Minibinder edits against an Erysipelothrix DUF5085 protein

The target was a DUF5085 family protein from Erysipelothrix sp.

Target sequence: MAYKVELLENKPIYVASMKMTIPDYSAALAIRAVKTMENELKRHDINFIEPNYNFAIAHDSEHRIELIDVEVVVAVDKMGNDTNMIHFTQLPESQDIIRVTADVFEDVHIGLAEWMHDNDYEADGILRAVIHEGDTFIYDCPIKVSED

Starting binder sequence: MSSSSDKRKRKFAIRMIRRFLDRFGDDLSPSDRAELEEMLAALEDGTADPADGFRVLSRYMKELFGIPLVF

Structure prediction before any mutation:
Amino acid sequence: MAYKVELLENKPIYVASMKMTIPDYSAALAIRAVKTMENELKRHDINFIEPNYNFAIAHDSEHRIELIDVEVVVAVDKMGNDTNMIHFTQLPESQDIIRVTADVFEDVHIGLAEWMHDNDYEADGILRAVIHEGDTFIYDCPIKVSED
Amino acid sequence: MSSSSDKRKRKFAIRMIRRFLDRFGDDLSPSDRAELEEMLAALEDGTADPADGFRVLSRYMKELFGIPLVF
């Protein structure tokens, strides 16, 4: 197997997020966005949780094939007040979530689909592309038991 | 000009569709399997854009597993 799957511990997590519309996604861009959010949040005495949990999600851009709508999400130690740039909410704690890790991009996507198919699960939320400084691909997916 | 990027994306789309067909091809209807096989052939001979390949594959991934391709 060229991928690893693990179940994550569920717990309530406060998150801050920032939406952007960009022509292309890259790990470098995502890391810079996280650092920008960290600097802004620290000005308001809000810190990232330990260990860090930061991810990107893709939203549908039905009328723009050259641009993607991305939301960069960072887990924080407390709720803050929304600004024009940063939105605060809480991740749901009641979902089962799996993490798929692989060294090659196609292995993380095919591995997620393969594992869910083989174990009779389907997605129950938006796929999370974990932002980290390593060379591996880490994706977190909320899941539920397939009804078929 | 993004021709080198397009060549890389084409190679990647081909690998993804081949692996999907190898693993899940028997779970598809004959017509759905044929659509993916036709897209694969078109990517390999250069007549289809990589974006079309990703779009078709993402549709089947979403329909079967609820997980579209991202990033």

Every structure and binding outcome described here was predicted by computation, and none was measured.

Mutant 1. The binder received R15Y in helix 1 and I67M in its C-terminal loop. The starting design had no reliable placement on the target, so neither old residue had assignable contacts. The mutant scored below the start. It also lacked a dependable pose, leaving the decline unexplained.

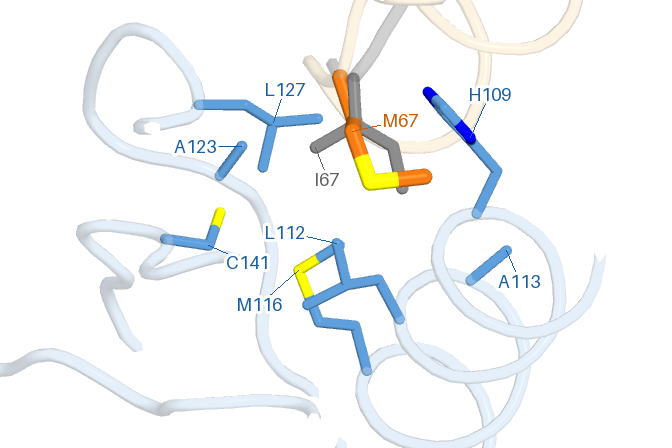
The I67M edit, with the old side chain in gray, the new one in orange, and target residues including Leu112, Ala113 and Met116 in blue. Each close-up shows one of several predicted models, with close polar atoms joined by dashes; a bond that most other predictions lack is treated as absent in the text.

Mutant 2. F24Y in helix 1 and L69I in the C-terminal loop were made on the starting design, where the partners of Phe24 and Leu69 were unknown. The result was a poorer predicted binder. Its placement remained uncertain, and neither edit could be singled out.

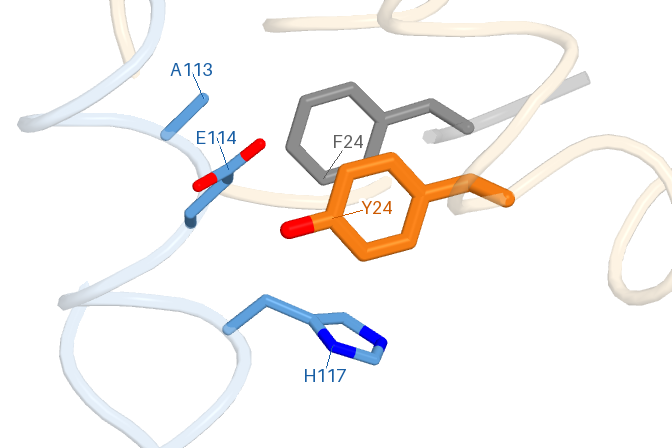
The F24Y edit with target Ala113, Glu114 and His117.

Mutant 3. V70F enlarged a loop valine that had no assignable contacts in the starting design. The mutant scored about level with the start, which was retained. The aromatic ring alone did not settle the binder into a pose.

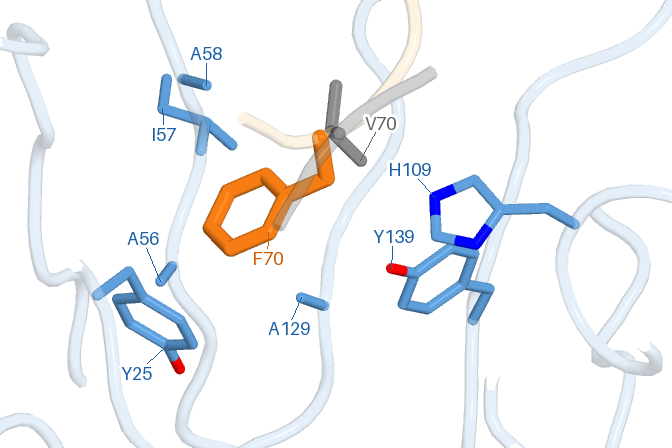
The V70F edit among target Tyr25, Ala56, Ala58 and Tyr139.

Mutant 4. R19K replaced a helix 1 arginine, likewise without known partners. This edit was computed to be favorable, and the mutant became the best design so far. A defined pose emerged, with Lys19 lying against target Glu106 and forming a salt bridge to target Asp107. Both side chains are positive, so lysine's shorter reach or smaller charged group may have suited this acidic spot.

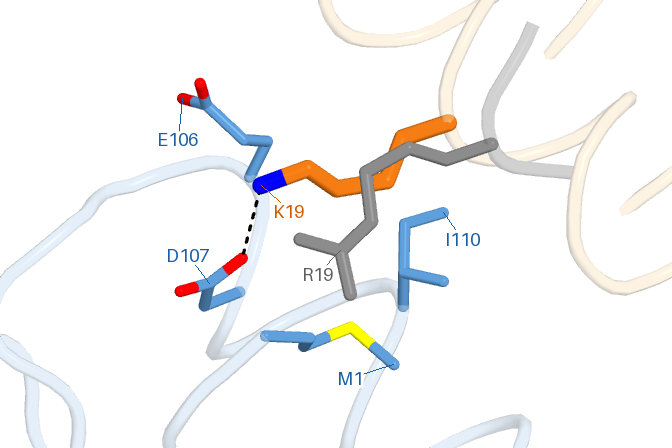
The R19K edit with target Met1, Glu106, Asp107 and Ile110.

Mutant 5. F12L, F65Y and V70F were added together. Phe12 in helix 1 had no consistent partner, and Phe65 in helix 3 rested on target Ala113 and His117. Val70 touched target Ala58, Leu127 and Tyr139, with backbone hydrogen bonds to target His109 and Tyr139. The modelled interface improved, and all three edits were kept. In a shifted pose, Leu12 met target Phe105, Tyr65 stayed on target His117, and Phe70 spread across target Tyr25, Ala56, Ile57, Ala58, Ala129 and Tyr139, while binder Phe71 left the first two. Fuller coverage of this hydrophobic patch plausibly helped, but V70F had been neutral on the starting design, and the gain could not be assigned to one edit.

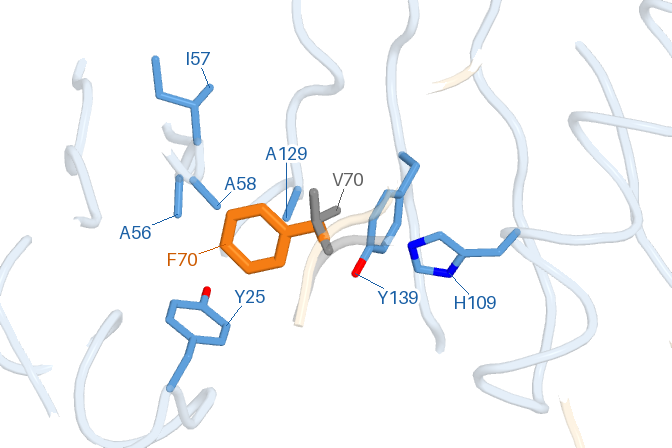
The V70F edit with target Tyr25, Ala56, Ile57, Ala58, Ala129 and Tyr139.

Mutant 6. K9M replaced a helix 1 lysine that formed a salt bridge with target Asp24. Predicted binding was essentially unchanged, and the edit was not adopted. Met9 found no lasting contact. The bridge was probably worth little, as is common for ion pairs exposed to water.

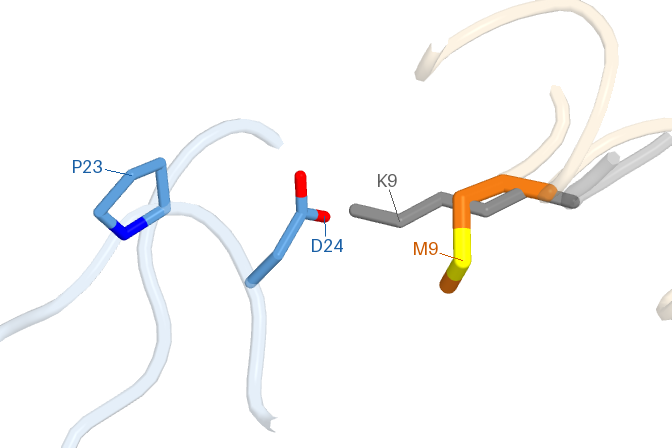
The K9M edit beside target Pro23 and Asp24.

Mutant 7. M16W and D27Q in helix 1 were combined with F70W. Met16 sat against target Phe105, Glu106 and His109, Asp27 grazed target His117, and Phe70 covered the hydrophobic patch. The mutant was far inferior by the score and was dropped. Trp16 and Gln27 kept the old partners, while Trp70 traded target Tyr25 for Leu127. The pose moved, and binder Arg23 lost its salt bridge to target Asp118. One or both tryptophans may have been too bulky to fit without displacing the binder.

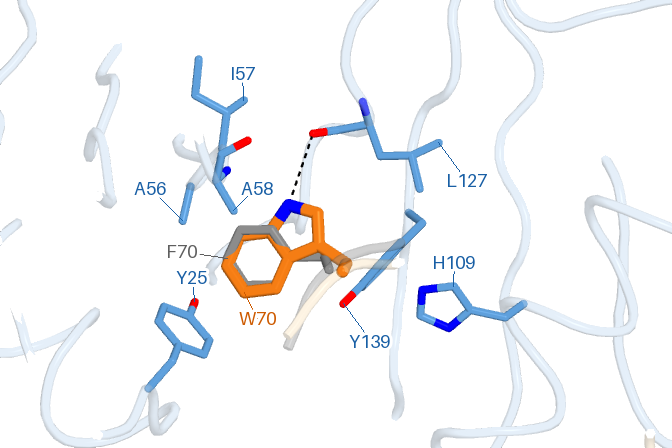
The F70W edit among target Tyr25, Ala58, His109, Leu127 and Tyr139.

Mutant 8. R15H was paired with the loop edit G66H. Arg15 lay against target Glu106 in a salt bridge, and Gly66 only brushed target Ala123. The pair was computed to be unfavorable and was set aside. His15 hydrogen-bonded to target Glu106 and His66 to target Glu122, but binder Lys19 and Met61 both lost touch with target Ile110. The new bonds apparently did not repay the lost ion pair and packing.

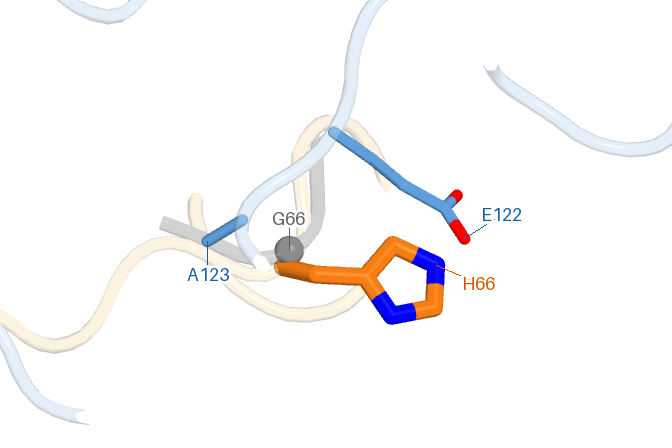
The G66H edit with target Glu122 and Ala123.

Mutant 9. The edits were R23Y in helix 1 and Y65S. Arg23 formed salt bridges with target Glu114 and Asp118, and Tyr65 leaned on target His117. The modelled interface deteriorated, so neither edit was kept. Tyr23 touched target Glu114 and hydrogen-bonded to the backbone of target Met1. Ser65 contacted target Ala113 and made a backbone hydrogen bond with target Ala123. Losing the charge at 23, the ring at 65, or both was the likely cost.

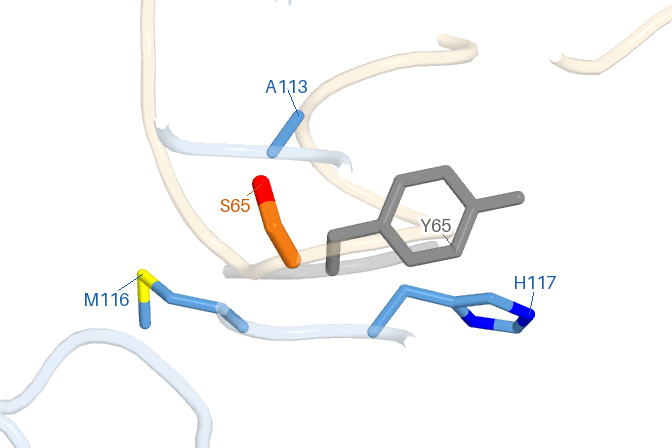
The Y65S edit with target Ala113, Met116 and His117.

Mutant 10. R15H, R23E and I67L were made together. The two arginines paired with target Glu106, Glu114 and Asp118, while Ile67 nestled against target Leu112, Ala113 and Met116. This was a much poorer predicted binder and was discarded. It could no longer be placed reliably. Removing two positive charges and adding a negative one opposite an acidic helix probably contributed, though the effect of I67L could not be separated.

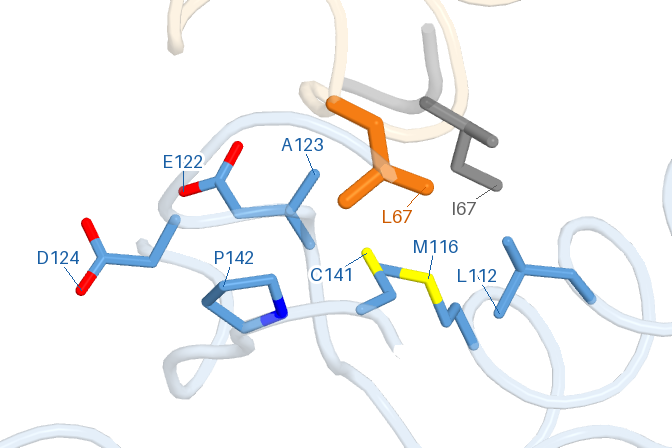
The I67L edit, with the mutant overlaid on the earlier design's pose, near target Leu112, Met116 and Cys141.

Mutant 11. R15Q alone replaced the arginine paired with target Glu106. The mutant scored below the best design so far, and Arg15 stayed. Gln15 made only glancing contact with that glutamate, and binder Lys19 lost target Met1. This suggested that a neutral polar group could not stand in for the salt bridge, consistent with both mutants carrying R15H.

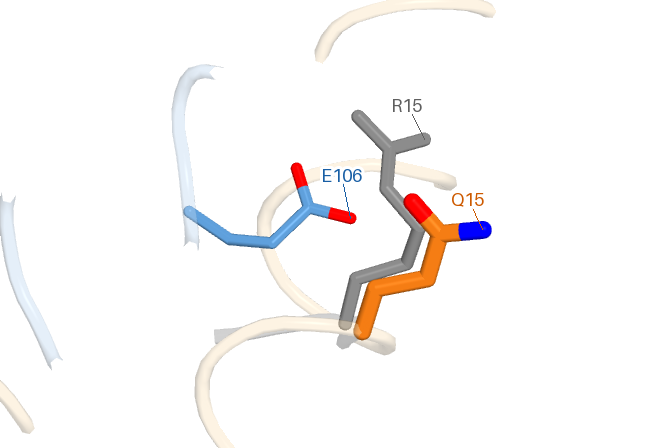
The R15Q edit opposite target Glu106.

Mutant 12. P68Q changed a loop proline that lightly touched target His109 and Leu127. The mutant was far superior by the score and was carried forward. Gln68 hydrogen-bonded to the backbone of target Ala58. Binder Met61 and Tyr65 gained packing against target Ala113, and Tyr65 also reached target Met116. Proline restricts the backbone and cannot donate a hydrogen bond, so glutamine may have both anchored the loop and let helix 3 settle closer.

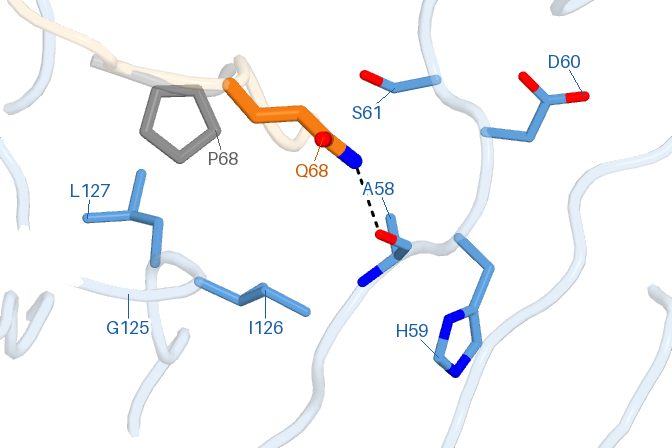
The P68Q edit with target Ala58, His59, Asp60 and Leu127.

Mutant 13. Y65M replaced a tyrosine that by then contacted target Ala113, Met116 and His117, with a hydrogen bond to that histidine and a backbone bond to target Ala123. The edit was computed to be unfavorable and was not retained. Met65 preserved the packing partners and the backbone bond but lost the hydrogen bond to the histidine. The tyrosine's hydroxyl, and perhaps its flat ring, therefore seemed to matter.

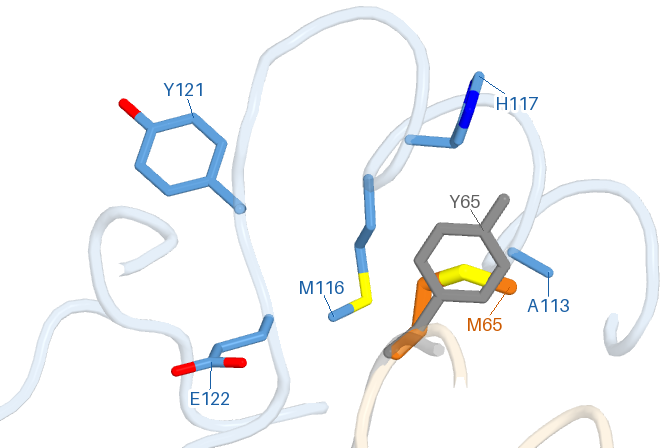
The Y65M edit near target Ala113, Met116 and His117.

Mutant 14. S5K in helix 1 was combined with the loop edits L28V and F71L. Ser5 hydrogen-bonded to target Asp24, Leu28 had no regular target partner, and Phe71 lay on target Phe105. The mutant scored about the same as the best design so far, which stood. Lys5 rested against target Asp24 and bonded to the backbone of target Pro23, Val28 remained unengaged, and Leu71 kept target Phe105. Either each edit mattered little or their effects cancelled.

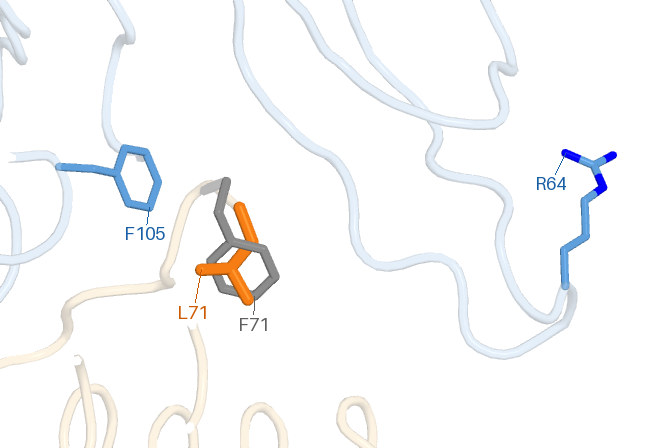
The F71L edit with target Arg64 and Phe105.

Mutant 15. S5K and K9M changed two partners of target Asp24, which Ser5 held by a hydrogen bond and Lys9 by a salt bridge. The mutant was a better predicted binder, and both edits were kept. Lys5 took over the salt bridge and hydrogen-bonded to the backbones of target Pro23, Ile65 and Glu66. Met9 made no persistent contact, while binder Met1 came to rest on target Ile65. K9M alone had been neutral earlier, as had S5K in other company, so the gain may have come from moving the charge to a position that reached two target loops.

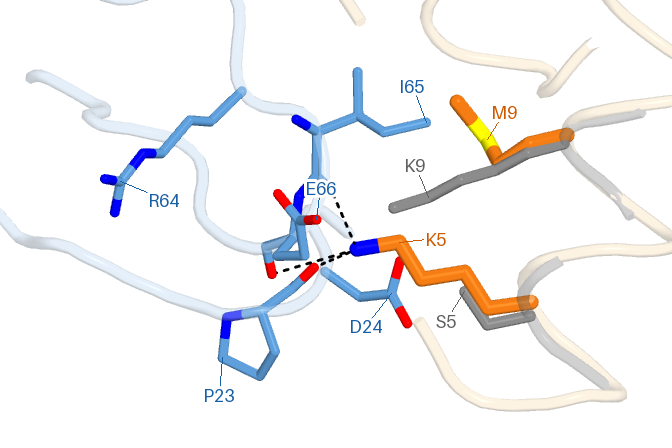
The S5K and K9M edits with target Pro23, Asp24, Ile65 and Glu66.

Mutant 16. M1E, Q68R and F70L altered both ends of the binder. Its Met1 touched target Ile65, Gln68 bonded to the backbone of target Ala58 and lay against target Asp60, and Phe70 covered the hydrophobic patch. The modelled interface deteriorated sharply, and the edits were dropped. Glu1 had no stable partner, Arg68 exchanged the backbone bond for a salt bridge to target Asp60, and Leu70 reached only target Ala58 and Ala129. Binder Tyr65 also lost its bond to target His117. The new ion pair presumably could not offset these combined losses.

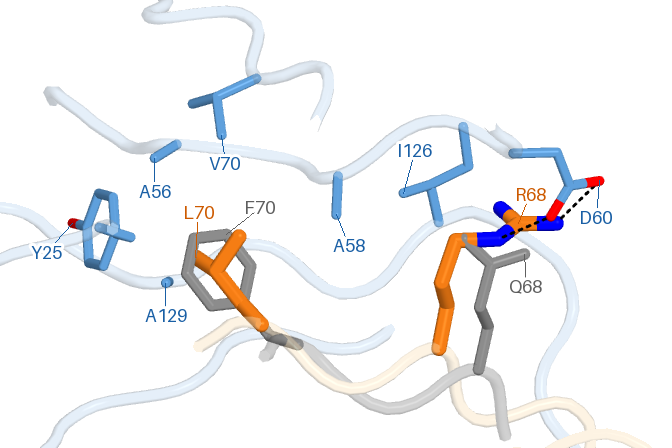
The F70L and Q68R edits with target Tyr25, Ala58, Asp60 and Ala129.

Mutant 17. L12E, I67T and Q68N were introduced together. Leu12 contacted target Phe105, Ile67 sat among target Leu112, Ala113, Met116 and Leu127, and Gln68 engaged target Ala58 and Asp60. The mutant scored far below the best design so far and was rejected. No trustworthy pose remained. Polar groups at two hydrophobic contacts and a shorter amide at 68 were all plausible causes, none of them isolated.

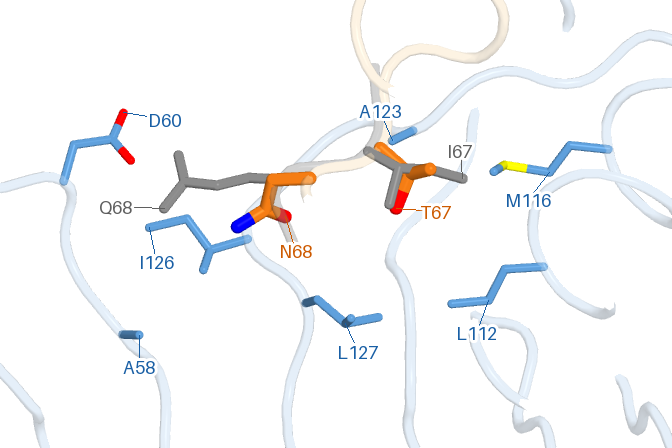
The Q68N and I67T edits with target Ala58, Asp60, Leu112, Met116 and Leu127.

The best design overall was mutant 15, carrying S5K, K9M, F12L, R19K, F65Y, P68Q and V70F. It scored far above the start, and its interface was predicted with confidence.

Final binder sequence: MSSSKDKRMRKLAIRMIRKFLDRFGDDLSPSDRAELEEMLAALEDGTADPADGFRVLSRYMKELYGIQLFF

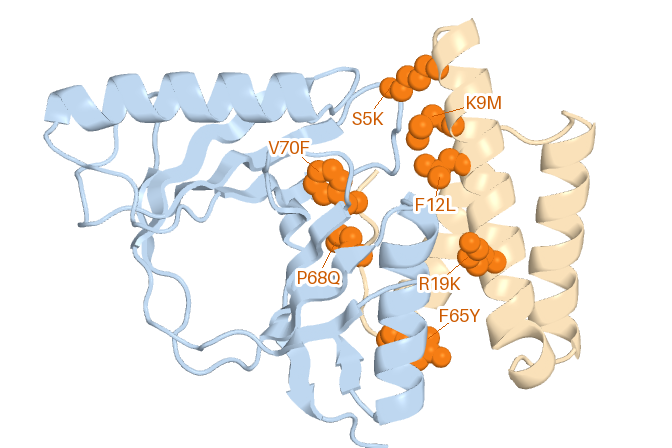
The whole final complex, with the target in pale blue, the binder in pale orange, and side chains that differ from the start as orange spheres.

The predictions favored positive side chains on binder helix 1 facing the target's acidic helix: Arg15 for Glu106, Lys19 for Asp107, and Arg23 for Glu114 and Asp118. Lysine was preferred to arginine at 19. Beside these charges, binder Leu12, Met16, Phe20 and Phe24 supplied nonpolar packing from target Phe105 to His117. Near the binder's N-terminus, Lys5 and Arg8 paired with target Asp24, and no charge was needed at position 9.

At the binder's other end, the predictions favored a tyrosine at 65 to pack and hydrogen-bond with target His117, and a glutamine at 68 to reach the backbone of target Ala58, the largest gain from a lone edit. They also favored designs with a hydrophobic isoleucine at 67 and a phenylalanine at 70 over the target's strands. They argued against neutralizing Arg15 or replacing Tyr65 with a nonaromatic residue. On the weaker evidence of combined edits, they also disfavored losing the positive charge at 23, tryptophan at 16 or 70, leucine at 70, polar residues at 12 or 67, and arginine or asparagine at 68.